# Designing a minibinder against a putative restriction endonuclease domain

The target is a putative restriction endonuclease domain-containing protein from Streptomycetaceae, and the binder has 71 residues.

Target sequence: MRARSGRWTADELLDLAEDTHHRVELIGGTLLLSPRESVSHQRAAARLAASLSSRAPTAFEVLEAVNVLVPDGLLIPDLVVADAAAAARAGATLHADDVVVAIEIASPSTKVIDRRTKPGLYAAAGVPHYWRVDLDPAPRLHLGRLAPDGGGYLDRTVGPGGSTALTDPFPLGLDPAALRR

Starting binder sequence: RKLTKEEAEEVVKAADEDFEVVEAKYLADGTIIIVIKANPSSSDLSDDEFILKMGRIAAAILQYLKEKKKQ

Structure prediction before any mutation:
Amino acid sequence: MRARSGRWTADELLDLAEDTHHRVELIGGTLLLSPRESVSHQRAAARLAASLSSRAPTAFEVLEAVNVLVPDGLLIPDLVVADAAAAARAGATLHADDVVVAIEIASPSTKVIDRRTKPGLYAAAGVPHYWRVDLDPAPRLHLGRLAPDGGGYLDRTVGPGGSTALTDPFPLGLDPAALRR
Amino acid sequence: RKLTKEEAEEVVKAADEDFEVVEAKYLADGTIIIVIKANPSSSDLSDDEFILKMGRIAAAILQYLKEKKKQ
Repeated sequence: MRARSGRWTADELLDLAEDTHHRVELIGGTLLLSPRESVSHQRAAARLAASLSSRAPTAFEVLEAVNVLVPDGLLIPDLVVADAAAAARAGATLHADDVVVAIEIASPSTKVIDRRTKPGLYAAAGVPHYWRVDLDPAPRLHLGRLAPDGGGYLDRTVGPGGSTALTDPFPLGLDPAALRR
Repeated sequence: RKLTKEEAEEVVKAADEDFEVVEAKYLADGTIIIVIKANPSSSDLSDDEFILKMGRIAAAILQYLKEKKKQ
């Protein structure tokens, strides 16, 4: 049986990324080197993570900025809702098979990639839910559910001044305004 | 302190001469996008081999940025 020699580990890349203050994502033949996110981005991530964690059943775990391995890349969603048992066994990287929700919070530089490119990668990996959070000019949620044919996401949008109650992946109320001051 | 396309080309070629930089973009918030293509027949690579090579190239670029920052 052949060993897993030659495989680049997420731990090695994370050590270098931390030293240079960059997040590194691999999207096919494209390297995306992103700086630290703004305070407003980090606040939205923390508030959404707290909201999800307060409601998540013990079968799920909410994690921030973990590496997710997909067929054609290595991605770092701002948040994931993952299978808790898989998360307990994981090192620095989750397999996409164990991710229930991948969440990207928009920044000016990543907004197009999150809308145009990442949905295809997460869909090909079979991730059941892909959420995008816009903060500017006002908070907005795009709640994507994997289409039955697996070719993309069916979006439901919650705008500023709105709120929504979800049943999937678990019962949860979401209010976009709560992610911003 | 931008990484120039020429610098990216040198780093990528030193890391794996079968790869070359197609484009290097710098966004207003400091995000760096480097598009890399295999040259010549990368179509023979498995998905695992391709990811490994891209990871090594990313590490080389990050090491270069770390060393440039020390100067």

## The site

In the starting design, the binder's second strand runs alongside the target, with Ile32, Ile34 and Ile36 making backbone hydrogen bonds to target Leu33, Leu31 and Gly29, respectively. The binder's second helix covers a largely nonpolar surface that includes target Trp8, Leu13, Leu16 and Leu31, and its Lys66 forms a salt bridge with target Asp19. Binder Leu27, Asp29 and Thr31 gather around target Ser109.

All structures and binding effects here are computed predictions, not measurements. Each candidate is built from the best design so far and compared with it. Mutations are always in the binder.

## The helix and the paired strand

Arg56→Lys leaves predicted binding about the same. Either long, positive side chain rests against target Trp8, so the two seem interchangeable here. Arg56 stays.

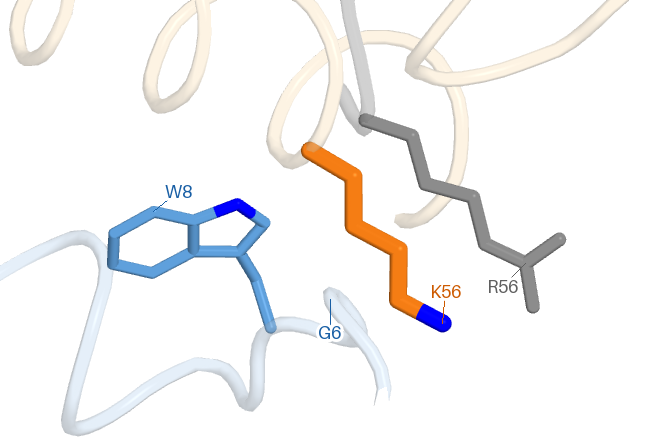
Arg56→Lys near target Gly6 and Trp8, with the old side chain gray, the new one orange and target residues blue. The close-ups each come from a single predicted structure, whose polar contacts are dashed; the text counts only contacts that most of the models share.

Ile33→Leu is favored by the calculation. Isoleucine only grazes target Thr30, Leu31 and Leu32, whereas leucine settles against Thr30 and Leu32, and binder Thr31 gains a contact with target Ser34. Moving the branch one carbon farther from the backbone probably lets the same nonpolar bulk fit the neighboring strand more closely. This becomes the best design so far.

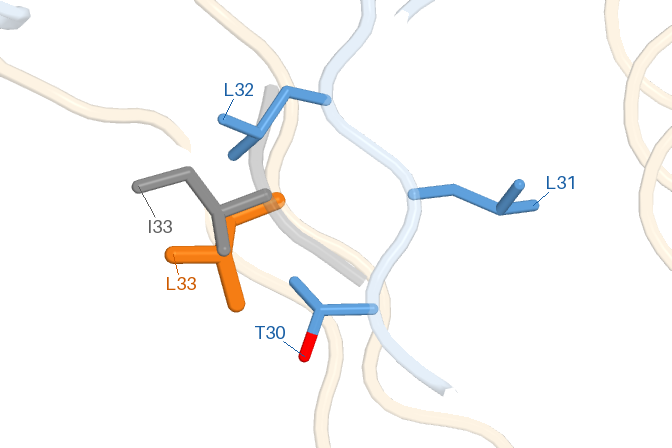
Ile33→Leu with target Thr30, Leu31 and Leu32.

The Ile36→Ser candidate is expected to be a much weaker binder. The backbone hydrogen bond to target Gly29 survives, but the binder shifts: its Phe50 leaves target Gly28 and Gly29 for Leu26, and its Thr31 loses target Ser34. Isoleucine suits a strand and may hold this end in position in a way that small, polar serine cannot.

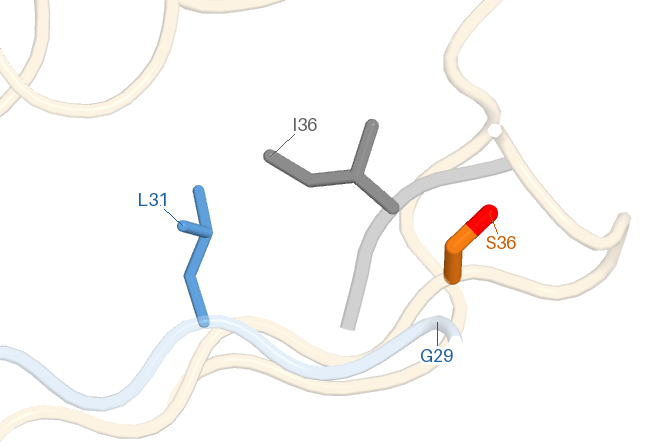
Ile36→Ser with target Gly29 and Leu31.

## The helix over the target's leucines

With Ala59→Gly, the design is predicted to bind more weakly. Alanine lightly brushes target Leu13 and Leu16, and glycine is similarly marginal against Trp8 and Leu16, so the contacts explain little. Losing a methyl group beside this nonpolar surface and loosening the helix are plausible costs.

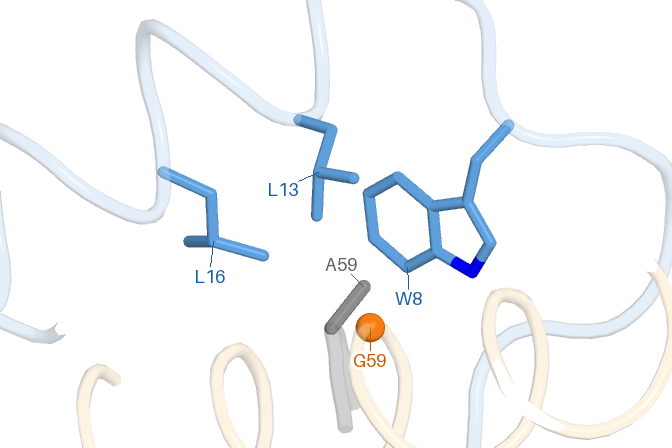
Ala59→Gly with target Trp8, Leu13 and Leu16.

Leu62→Ala is strongly disfavored by the calculation. Leucine reaches target Leu16, Ala17, His22 and Val24, while alanine keeps only Leu16. A new contact between binder Ile51 and target Leu69 does not compensate, presumably because a well-filled hollow is left largely empty.

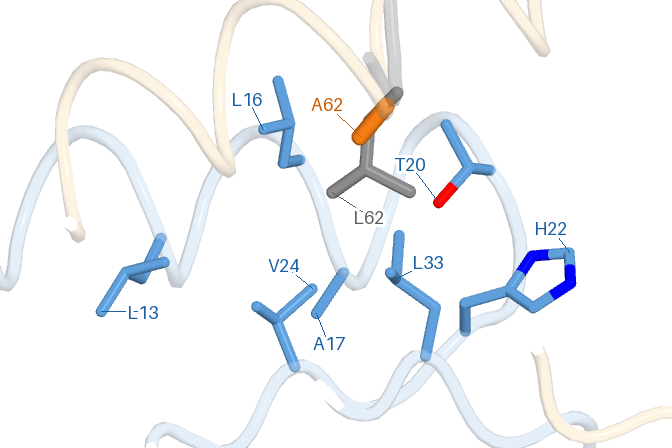
Leu62→Ala amid target residues including Leu16, Ala17, His22 and Val24.

## The strand and helix around target Leu31

Ile34→Ser gives a candidate predicted to bind far more weakly. Isoleucine meets target Leu31 through both backbone hydrogen bonding and side-chain packing; with serine, the calculation cannot place the binder reliably. Serine has the same backbone groups, which suggests that the pairing depends on nonpolar support from the side chain.

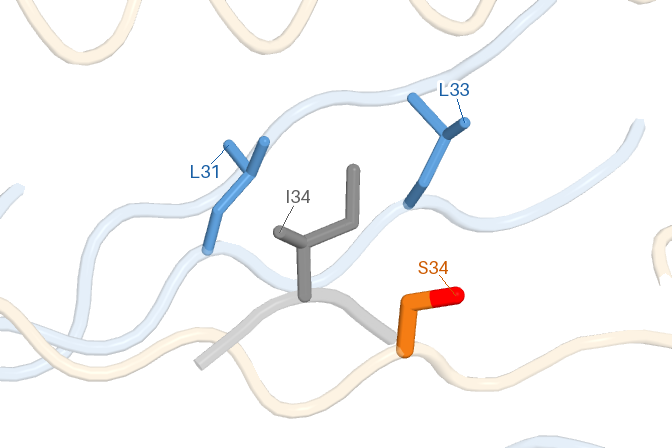
Ile34→Ser with target Leu31 and Leu33.

The combination Ile36→Asp + Ala59→Asp + Ile61→Leu is also expected to be a much weaker binder. Beforehand, Ile36 bonds to the backbone of target Gly29, Ala59 skims target Leu13 and Leu16, and Ile61 skims target Leu31 and Leu33. Afterward, no dependable binding arrangement emerges. Two negative charges near nonpolar surface are a likely cause, though the three effects cannot be separated.

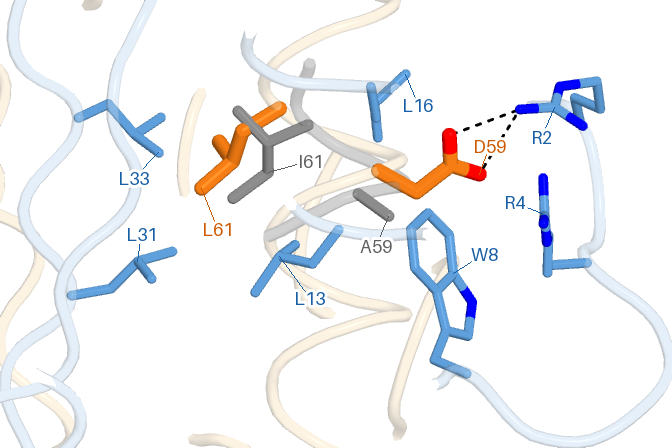
Ala59→Asp and Ile61→Leu, with target residues including Trp8, Leu13, Leu16, Leu31 and Leu33.

## The helix near target Asp72

Phe50→Arg is predicted to bind more tightly. Phenylalanine lies against target Gly28 and Gly29, whereas arginine forms a salt bridge with target Asp72. Binder Ile51 also picks up target Gly73. Pairing with an acidic loop residue appears to be worth more than laying a ring over two glycines, and Arg50 is carried forward.

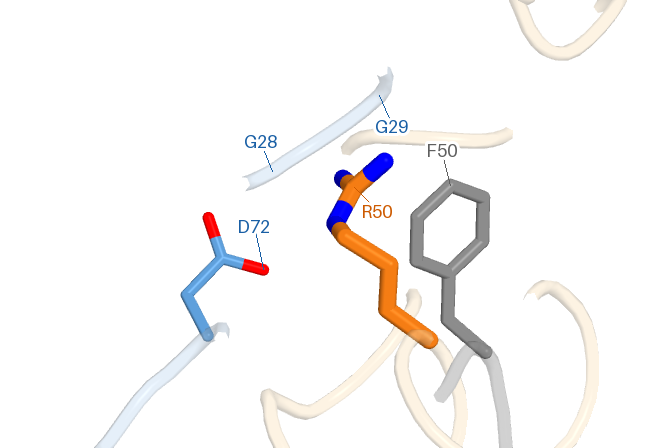
Phe50→Arg with target Gly28, Gly29 and Asp72.

## The strand and its neighbors

The calculation disfavors Ile34→Val. Valine keeps both the backbone bond and the packing with target Leu31. Binder Ile36 and Met54 gain contact with that residue, and binder Ile61 takes over from Leu62 against target Leu33. These changes give no clear explanation, but one fewer carbon may loosen the fit, a milder version of what serine seems to do.

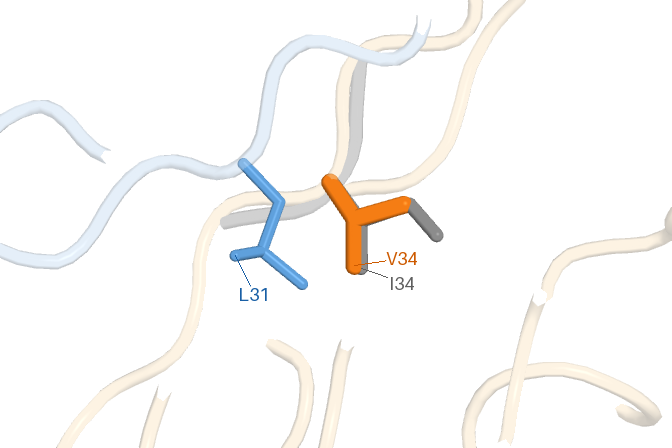
Ile34→Val against target Leu31.

Leu27→Phe + Ile34→Val + Gly55→Leu is expected to bind about as well as the best design so far. Phe27 touches target Ser109 as leucine did, and Val34 retains its contacts with target Leu31. Where Gly55 hardly reaches target Leu13 and Leu26, leucine engages both, plus Ala10, Leu14 and Leu74. Since Val34 alone is disfavored, the other mutations apparently offset it, perhaps by filling this pocket, but neither is tested alone. None of the three is kept.

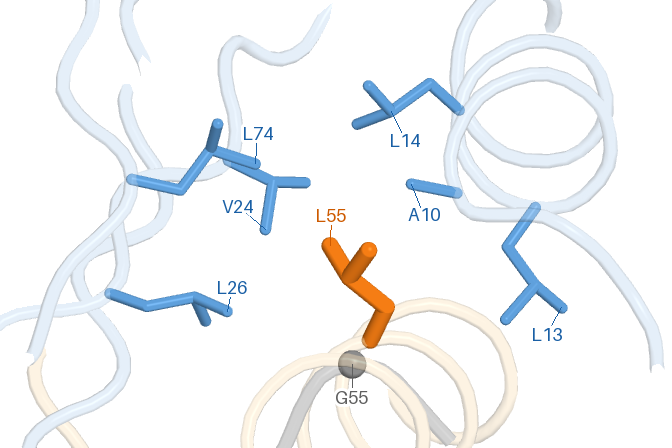
Gly55→Leu among target Ala10, Leu13, Leu14, Val24, Leu26 and Leu74.

For Asp29→Trp + Ile36→Ser + Ile61→Val, predicted binding is much weaker. Residue 29 gives up its hydrogen bonds to target Ser109, instead touching target Pro35 and Ser38 and bonding to the backbone of Arg36. Ser36 bonds to target Thr30 in place of Gly29, and Val61 makes firmer contact with target Leu33 than isoleucine did. A new backbone bond between binder Leu33 and target Leu33 suggests that the strands have slipped out of their earlier alignment. Ser36 is strongly disfavored alone, so the other two mutations need not be responsible.

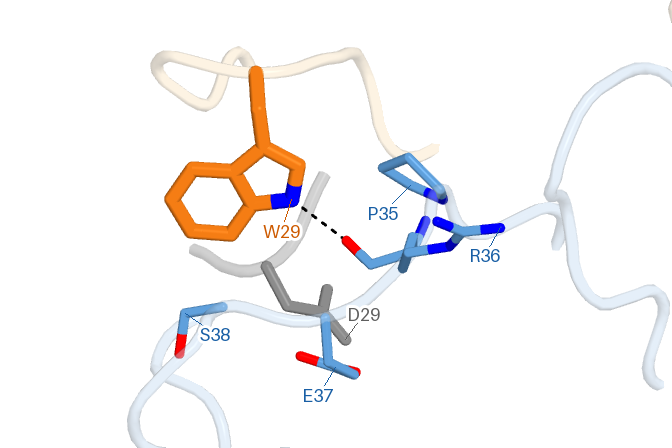
Asp29→Trp near target Pro35, Arg36, Glu37 and Ser38, with the old binder overlaid on the new pose.

## The helix between target Pro71 and Trp8

Arg1→Ser + Ile51→Arg + Ala59→Val is expected to be a stronger binder. Residue 1 has no consistent target contact in either form. Arg51 keeps isoleucine's contacts with target Leu69 and Gly73, loses the one with Asp72, and adds hydrogen bonds to the backbone of Val70 and Pro71. Residue 59 trades target Trp8 for Glu12, Leu13 and Leu16, while binder Gln63 gains target Leu16 and binder Leu62 loses target His22. The new hydrogen bonds and the fuller nonpolar packing could both contribute. All three mutations enter the best design so far.

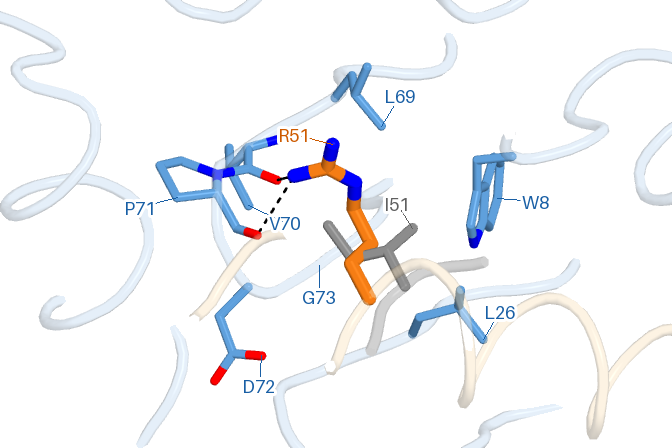
Ile51→Arg with target residues including Leu69, Val70, Pro71, Asp72 and Gly73.

Arg51→Ala + Leu52→Phe + Lys69→Phe is disfavored by the calculation. Ala51 loses arginine's packing and hydrogen bonds, only brushing target Trp8 and Pro71. Phe52 keeps target Trp8 but loses Gly6, and Phe69 cannot make lysine's hydrogen bond to the backbone of target Thr20. Binder Asp47 also leaves target Pro71 and Asp72. Lost polar contacts at both ends of the helix may explain the result, though no single mutation can be blamed.

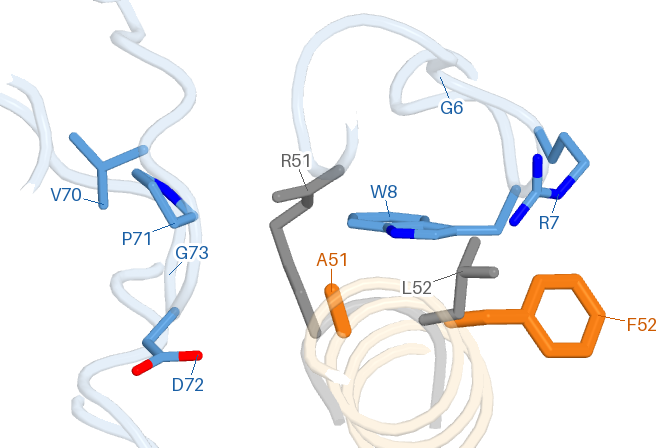
Arg51→Ala and Leu52→Phe, with target residues including Gly6, Trp8, Val70 and Pro71.

On its own, Arg51→Tyr is predicted to bind far more weakly. The ring lies against target Leu26 and Leu69, but the bonds to Val70 and Pro71 disappear, and binder Asp47 again loses target Pro71 and Asp72. This loop seems to suit a flexible hydrogen-bond donor that can reach its backbone carbonyls, and a rigid ring may also crowd it.

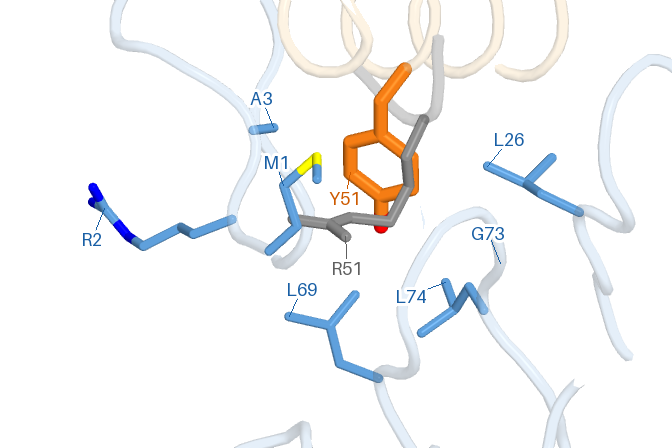
Arg51→Tyr with target residues including Leu26, Leu69, Gly73 and Leu74.

In this newer background, Arg56→Lys makes no appreciable difference to predicted binding. Arginine now lacks a consistent target contact, while lysine touches target Trp8. That contact seems to count for little, and Arg56 remains.

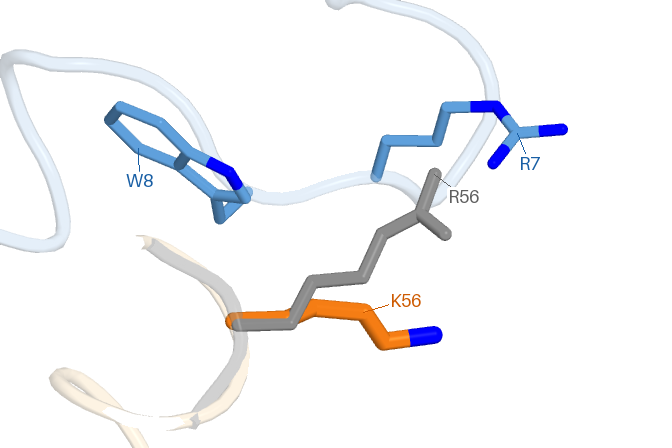
Arg56→Lys beside target Arg7 and Trp8.

## The whole interface

The best design overall carries Arg1→Ser + Ile33→Leu + Phe50→Arg + Ile51→Arg + Ala59→Val. It is predicted to bind much more tightly than the starting design, and its interface is modelled with confidence.

Final binder sequence: SKLTKEEAEEVVKAADEDFEVVEAKYLADGTILIVIKANPSSSDLSDDERRLKMGRIAVAILQYLKEKKKQ

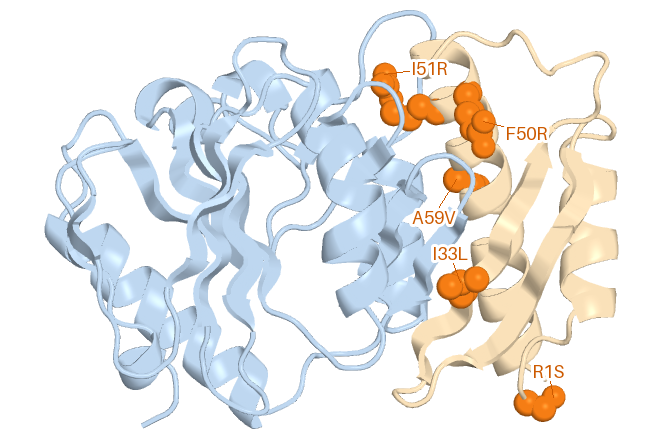
The final complex, with the target pale blue, the binder pale orange and side chains that differ from the start as orange spheres.

The predictions favor a binder strand that pairs with target Gly29, Leu31 and Leu33 and is supported by nonpolar side chains: isoleucine at binder positions 34 and 36, and leucine at 33. On the helix, they favor a full-sized leucine at 62 against target Leu16 and Ala17. A small nonpolar residue suits 59, although valine is tested only in combination. The pocket beside binder position 55 can apparently hold leucine, with no benefit established.

Toward the target's Val70–Asp72 loop, the predictions favor arginine at binder position 50 for a salt bridge and at 51 for backbone hydrogen bonds. Position 56 accepts arginine or lysine. They argue against serine at 34 or 36, valine alone at 34, glycine at 59, alanine at 62 and tyrosine at 51, and, less directly, against acidic side chains facing the target's leucines.